Reading the interface between a minibinder and a CYTH domain

The surface this minibinder covers is a stretch of strands and neighbouring loops, where acidic and basic side chains lie among small nonpolar patches. It belongs to a CYTH domain-containing protein from Planctomycetota.

Target sequence: MLEIELKLKVDFFEPIVKKLKQLGAKFDGDFIQIDAYYDDTDDSLINSDRCLRIRKHKNHLGEAIELTYKGARENHRFKTRREIGLKVEKAEELAHLFGELGYKEKLAFEKKRSLWEFNNCIVSLDELPLLGKFVEIEGPEDSIIEEVQKLLGLDNISHTPHSYAHLMEEAIVKAGIKSRKISFDMK

Starting binder, 65 residues: MSDKERRALLVAIYKYIIGILDLAMAKVDELIAKADGEGKKKLKEIKLELWSQKKNYKKKVRENL

Co-folded model of the target and the binder:
Amino acid sequence: MLEIELKLKVDFFEPIVKKLKQLGAKFDGDFIQIDAYYDDTDDSLINSDRCLRIRKHKNHLGEAIELTYKGARENHRFKTRREIGLKVEKAEELAHLFGELGYKEKLAFEKKRSLWEFNNCIVSLDELPLLGKFVEIEGPEDSIIEEVQKLLGLDNISHTPHSYAHLMEEAIVKAGIKSRKISFDMK
Amino acid sequence: MSDKERRALLVAIYKYIIGILDLAMAKVDELIAKADGEGKKKLKEIKLELWSQKKNYKKKVRENL
Repeated sequence: MLEIELKLKVDFFEPIVKKLKQLGAKFDGDFIQIDAYYDDTDDSLINSDRCLRIRKHKNHLGEAIELTYKGARENHRFKTRREIGLKVEKAEELAHLFGELGYKEKLAFEKKRSLWEFNNCIVSLDELPLLGKFVEIEGPEDSIIEEVQKLLGLDNISHTPHSYAHLMEEAIVKAGIKSRKISFDMK
Repeated sequence: MSDKERRALLVAIYKYIIGILDLAMAKVDELIAKADGEGKKKLKEIKLELWSQKKNYKKKVRENL
């Protein structure tokens, strides 16, 4: 499965939300996502540019759990990878199964996400502990994504090509943080 | 069949459909690369329709998680 998206580091959401509303964008909801990334003792997945993730989606109605595998990148433009995803009933049992297979949780972090639809794109407003605020724009082609970027007043911001997991690893190391579980309430 | 089981089945079906749409869009991209003029314009319109459907199914997945 191939996804085309643009990731932009931003300082404030309020001006962007105002523009989304002025432009008639459709709000699709707020979510908390808790991601846990798994790998074997030799880091075989990350060393071959793959990932294995258990994601919890939380909103005011409850939570849902998804297992995702992402294969290595297949080109150098916008991020493209094979993805396999499964809905899962019990995250703890899945994590135990991974332990029996020699996989361990290597990194976990939470993210707050607001979803919007605009101009045939999906616009995500993401906030992560340590990393701050980001806007992601997913769409059918580069020109449409770039048009949305411009309409939101974000065309002077360069694309961040790295995944949140990569950025979080970098931030943990730079800050000298020993915990591999990063939340907004972390002390 | 419980509501939880039904939603899980729907999510599996919608993800399968998304996969088919991705394959179709990949094929359309190959054709766009070889096309010109009106043919290329028509192919781009077809891709936008496929992506719009993918976006709708992604929303259906979220609604049934």

All structures and outcomes here are computed predictions, not laboratory measurements. Binder residues are identified by position, while names such as E138 always belong to the target. Each design is made from, and compared with, the best so far, called the baseline.

What follows from K to H at position 58 and N to E at position 64? In the second helix, the lysine rests on I122 and pairs with E138, while the asparagine grazes K87. The design underperforms badly in silico. No reliable pose emerges to show which substitution is responsible.

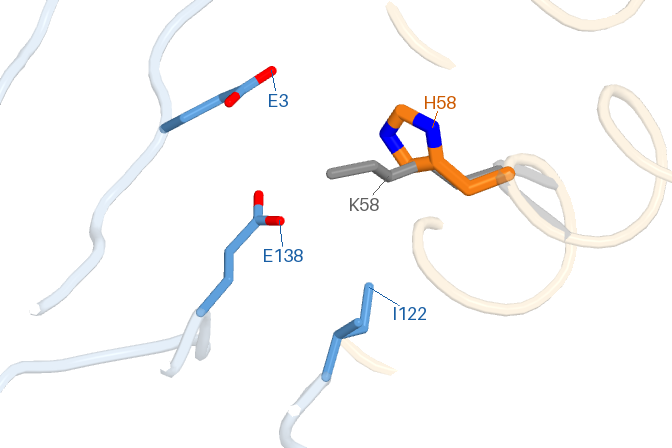
K to H at position 58, overlaid on the baseline pose near E3, I122 and E138, with the old side chain gray, the new orange and target residues blue. Throughout, dashed lines are the polar contacts of just the one model drawn; the text follows the consensus of the predictions, so the two can differ.

How about L to R at position 48 with K to R at position 58? The leucine lies against P140, and the lysine meets I122 and E138. This pair also falls far short, leaving its placement uncertain. Position 58 stays positive, so charge there does not seem sufficient by itself.

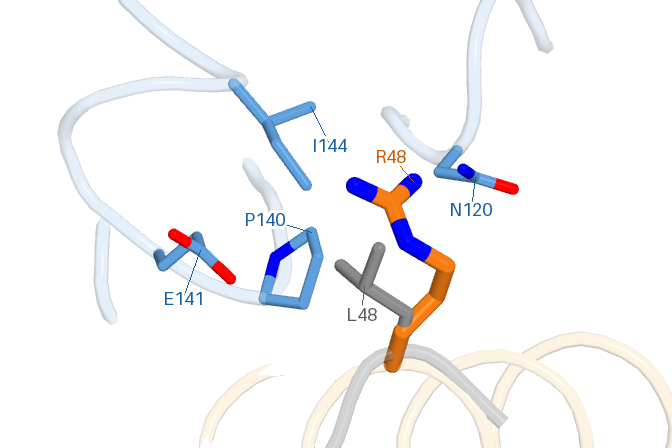
L to R at position 48, beside N120, P140, E141 and I144.

What do A to Q at position 8 and W to T at position 51 do? The alanine, in the first helix, brushes K87, and the tryptophan covers E138, G139 and P140. The predicted loss is large. The new contacts are unresolved, but threonine plausibly cannot replace a broad ring lying across a loop.

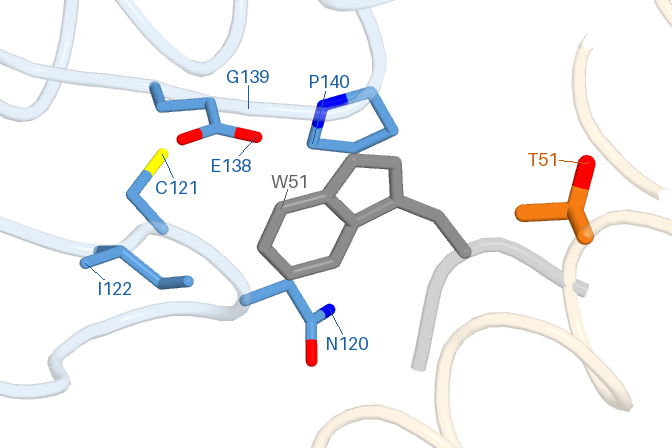
W to T at position 51, near I122, E138, G139 and P140.

How does R to A at position 62 fare with L to Y at position 65? The arginine pairs with D28 and touches L115, while the terminal leucine sits on H57 and A64. The design underperforms, without a dependable pose. Alanine may leave L115 uncovered, though neither substitution is isolated.

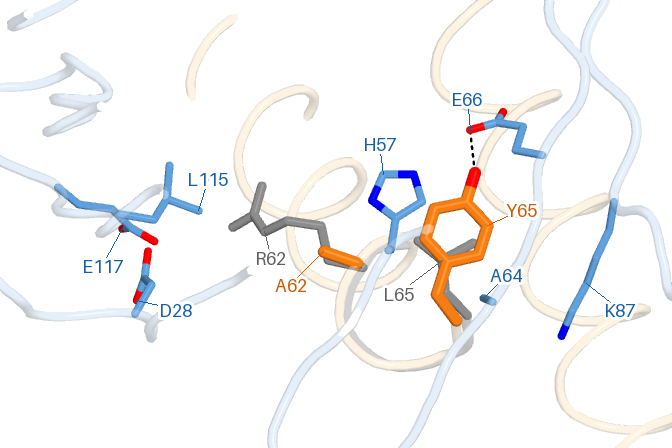
R to A at position 62 and L to Y at position 65, near D28, H57, A64 and L115.

What comes of K to L at position 58 and R to I at position 62? The old residues form salt bridges with E138 and D28, respectively. This design underperforms too and cannot be placed reliably. Aliphatic side chains may offer too little in exchange for both charge pairs.

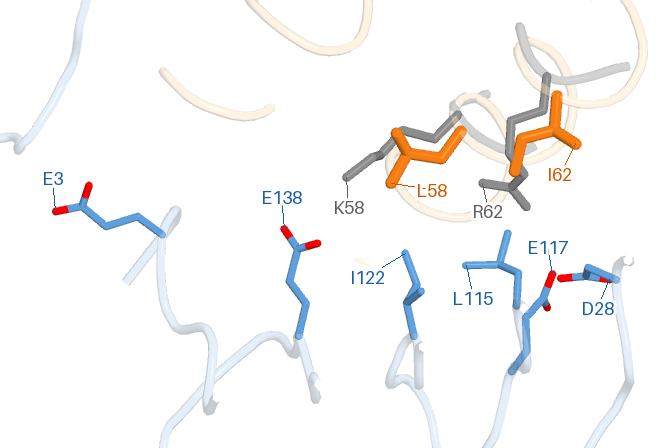
K to L at position 58 and R to I at position 62, near D28, L115, I122 and E138.

And A to I at position 8 with R to V at position 62? The alanine skims K87, and the arginine reaches D28 and L115. The result trails the baseline, its pose unsettled. Position 62 may need more reach than alanine, isoleucine or valine provides.

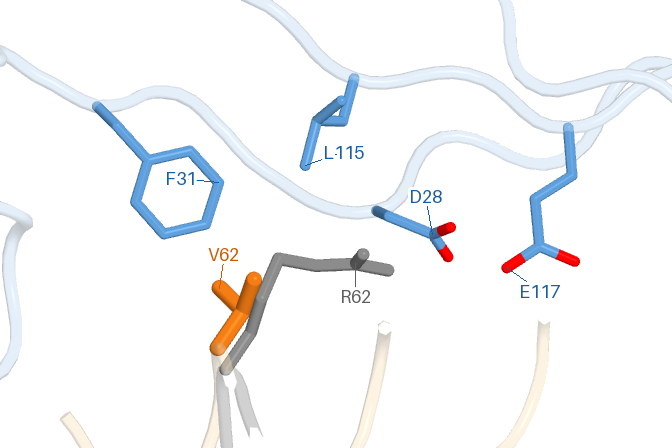
R to V at position 62, beside D28, F31, L115 and E117.

What happens with K to R at position 59 and L to F at position 65? The lysine pairs with D28 near the positive K26, and the leucine touches H57 and A64. The design outperforms the start in silico and becomes the baseline. Arginine lies along K26 and D28 and pairs with E117, while phenylalanine adds F31 and N59. Either broader side chain could account for the gain.

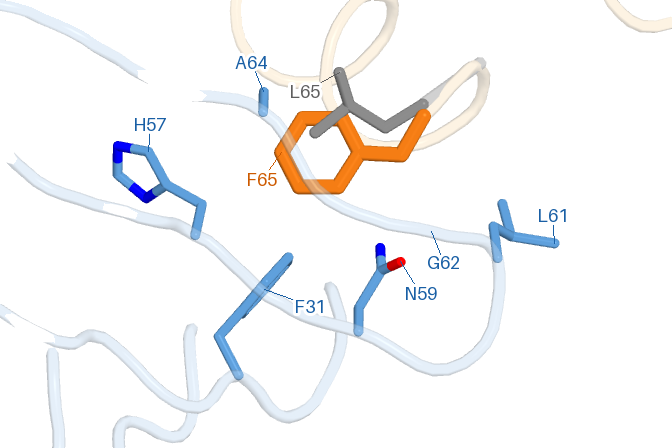
L to F at position 65, with the old binder overlaid on the new pose, near F31, H57, N59 and A64.

What about D to Y at position 22 and N to I at position 64? The aspartate, in the first helix, touches M1, and the asparagine has no steady partner. The pair underperforms, and without a trustworthy pose the cause stays open.

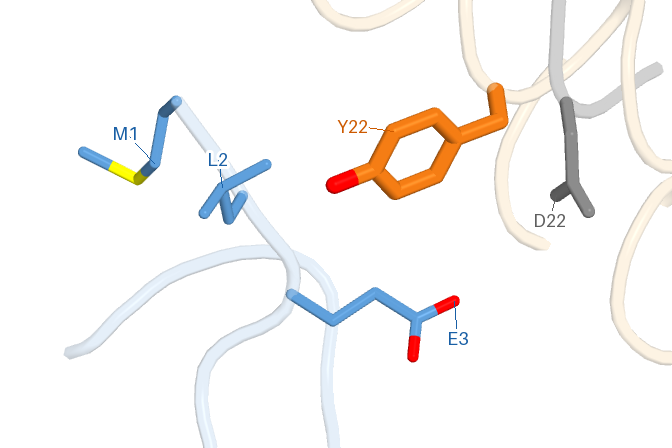
D to Y at position 22, beside M1, L2 and E3.

Where do S to N at position 52 and F to L at position 65 lead? The serine grazes N120, and the phenylalanine contacts F31, H57, N59 and A64. The design underperforms by a wide margin. Its contacts cannot be read with confidence, so either substitution could be responsible.

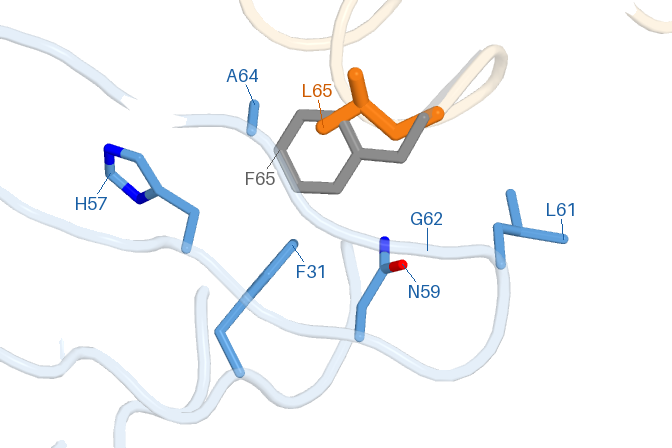
F to L at position 65, overlaid on the baseline pose near F31, H57, N59 and A64.

What is the effect of K to N at position 15 and L to K at position 48? The lysine just reaches K87, while the leucine rests on P140 and I144, with a backbone hydrogen bond to N120. This design outperforms the baseline and replaces it. Asparagine settles against K87, and the new lysine keeps leucine's contacts while pairing with E141. Its long stem and charged tip probably suit a nonpolar patch edged by an acid, though position 15 may contribute. Meanwhile, position 58 loses its bridge to E138.

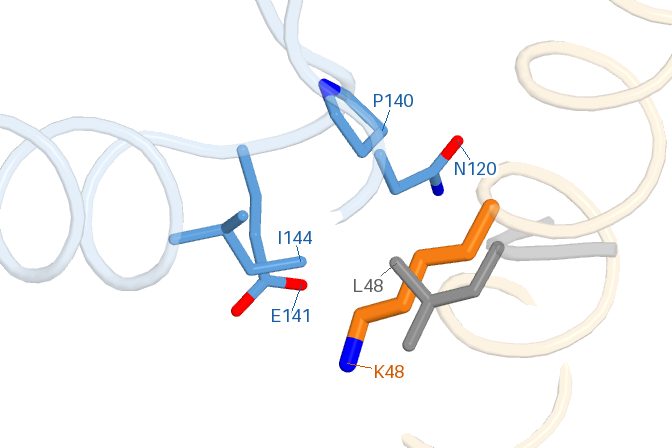
L to K at position 48, beside N120, P140, E141 and I144.

How do S to N at position 52 and F to Q at position 65 compare? The serine brushes N120, and the ring spans F31, H57, N59 and L61 through A64. The design underperforms heavily. Asparagine still only grazes N120, and glutamine retains just A64, suggesting that a polar end fits this patch poorly.

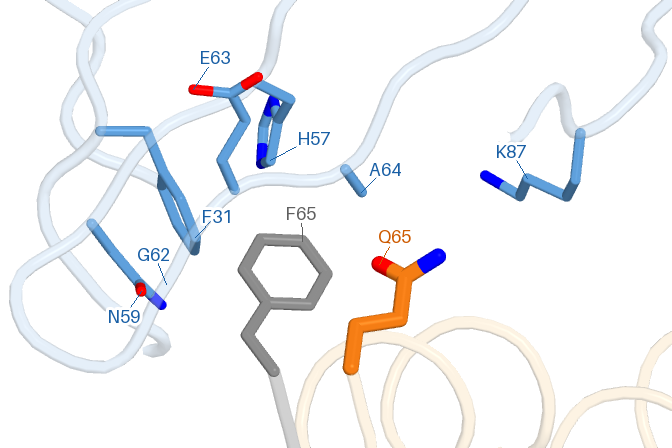
F to Q at position 65, near F31, H57, N59 and A64.

What results from R to Y at position 62 with F to Q at position 65? The arginine bridges D28 and E117, and both old residues touch F31. The computed drop is again large, with no clear pose. Glutamine, shared with the previous design, is a possible cause.

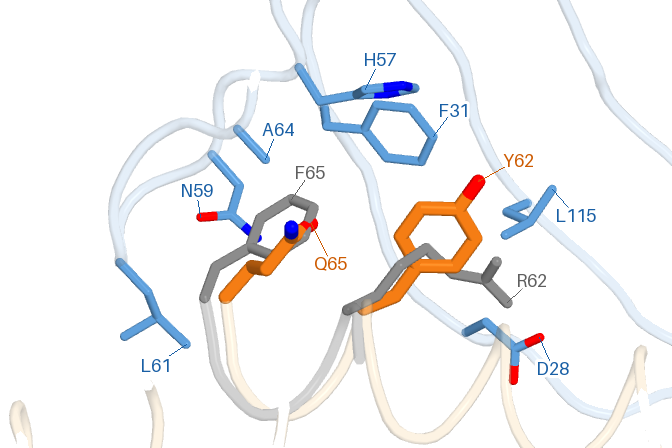
R to Y at position 62 and F to Q at position 65, near D28, F31, H57 and L115.

What about the reversions R to K at position 59 and F to L at position 65? The arginine pairs with E117, and the ring covers the patch around H57. Together they underperform. Lysine returns to D28, leucine shifts toward E66 and K87, and position 62 also loses E117, hinting that this end of the binder moves as a unit.

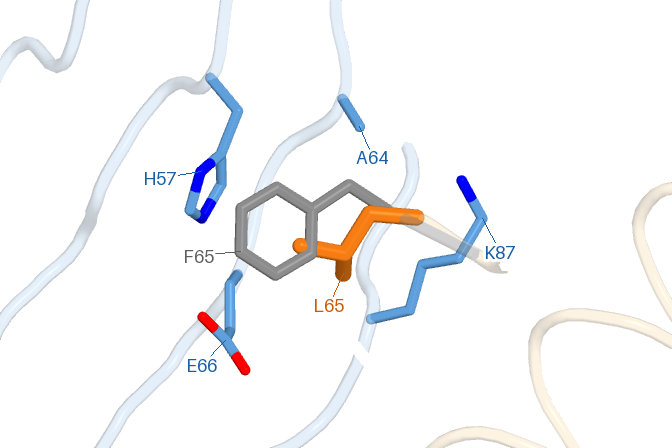
F to L at position 65, with the old binder overlaid on the new pose, near H57, A64, E66 and K87.

How does K to M at position 55 fare with R to Y at position 62? The lysine lies on N120 and I122, the arginine on F31, L115 and D28, and both pair with E117. The design outperforms in silico, so both substitutions are kept. Methionine contacts N120, C121 and I122, while tyrosine meets F31, H57 and L115 and preserves a backbone hydrogen bond to N59. Their combined packing apparently outweighs the lost salt bridges.

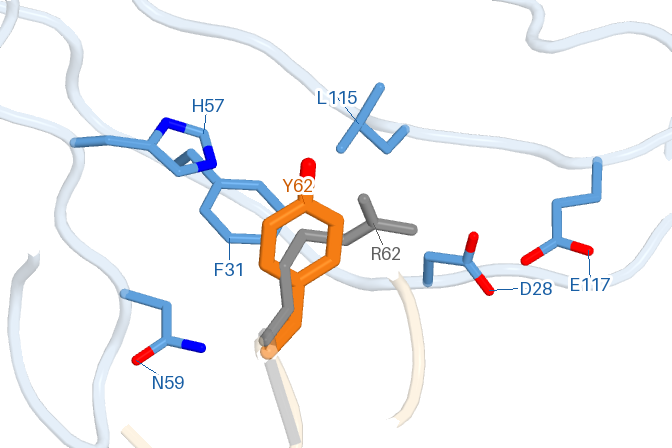
R to Y at position 62, among D28, F31, H57, N59, L115 and E117.

What do A to K at position 33 and F to L at position 65 bring? The alanine has no lasting contact, and the ring covers H57, N59 and L61 through A64. The design roughly matches the baseline, which stays. Lysine skims L2, and leucine holds N59, G62 and E63. With tyrosine at position 62, the terminal ring may matter less.

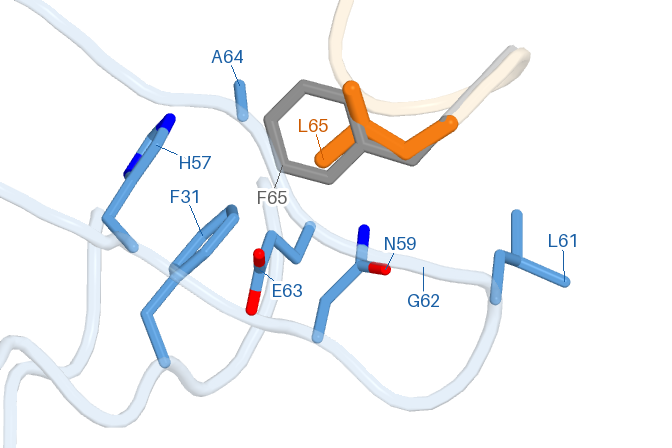
F to L at position 65, near H57, N59, G62 and E63.

And K to W at position 54 with F to L at position 65? The lysine hardly reaches M1, and the phenylalanine covers the same patch. This pair outperforms and becomes the baseline. Tryptophan lies against M1 and I122, position 51 gains M1, and leucine keeps G62 and E63. Since leucine brings no gain in the previous design, the tryptophan's packing is the likelier explanation.

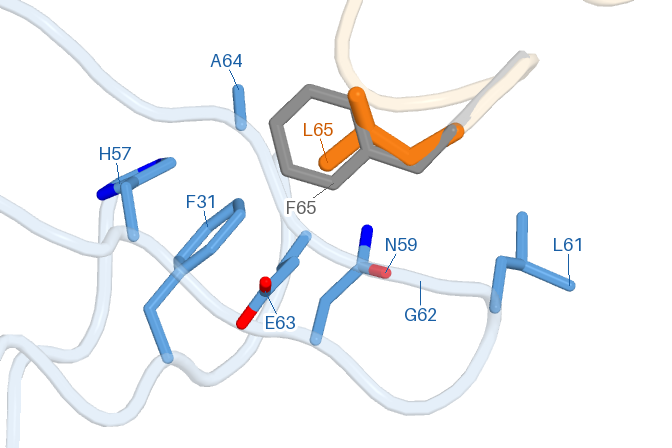
F to L at position 65, beside H57, G62, E63 and A64.

What happens with R to E at position 59 and L to Y at position 65? The arginine touches K26 and D28 and bridges to E117, while the leucine meets G62 and E63. The design underperforms despite tyrosine's wider coverage around H57. Glutamate pairs with K26 but sits near D28 and E117, which probably repel it.

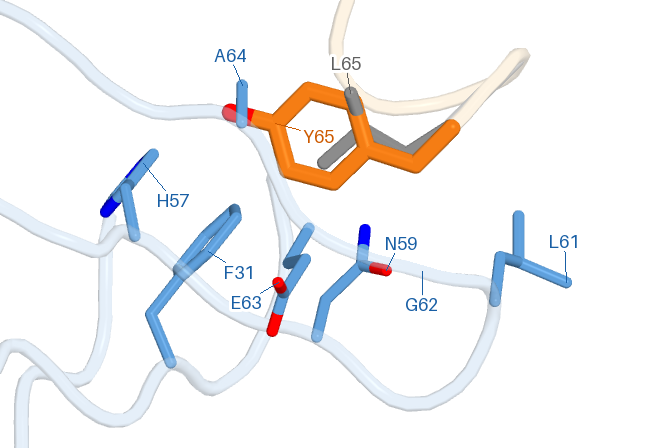
L to Y at position 65, near H57, N59, L61 and A64.

What follows from K to D at position 48 and S to N at position 52? The lysine contacts P140, I144 and E141, and the serine grazes N120. In silico, this pair underperforms. Asparagine gains a hydrogen bond to N120, but aspartate loses the packing and faces the negative E141, a likely penalty.

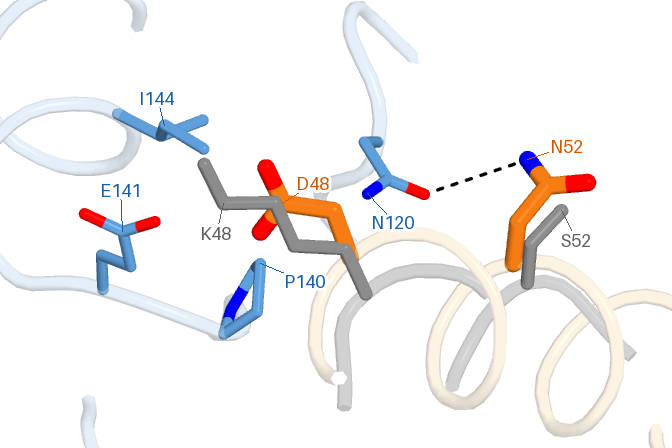
K to D at position 48 and S to N at position 52, beside N120, P140, E141 and I144.

The best design overall is the one that introduces W at position 54, and it far outperforms the start in silico. It also carries N at position 15, K at 48, M at 55, R at 59 and Y at 62, with 65 back to L.

Final binder: MSDKERRALLVAIYNYIIGILDLAMAKVDELIAKADGEGKKKLKEIKKELWSQWMNYKRKVYENL

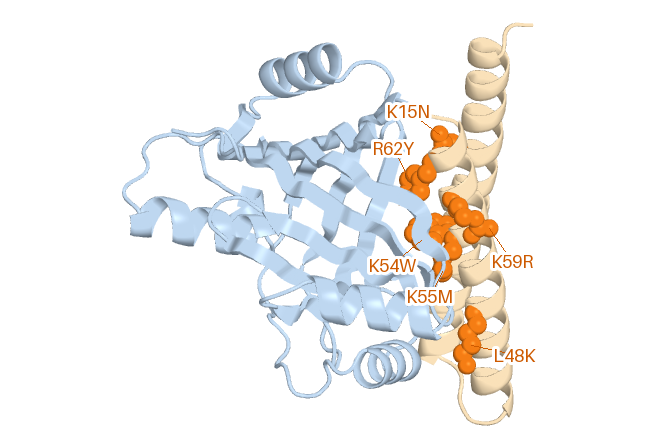
The final complex, with the target pale blue, the binder pale orange and side chains that differ from the start as orange spheres.

The predictions favor an interface carried by the binder's second helix. That means tryptophans at positions 51 and 54 and methionine at 55 around I122, and tyrosine at 62 against F31, H57 and L115. Lysine at 48 and arginine at 59 complement E141 and E117, while the retained lysine at 58 ends up paired with E66. Position 65 takes phenylalanine or, alongside tyrosine at 62, leucine. Although paired substitutions leave individual effects uncertain, the predictions disfavor acids at 48 or 59, short side chains at 51 or 62, asparagine at 52, replacing lysine at 58, and glutamine at 65.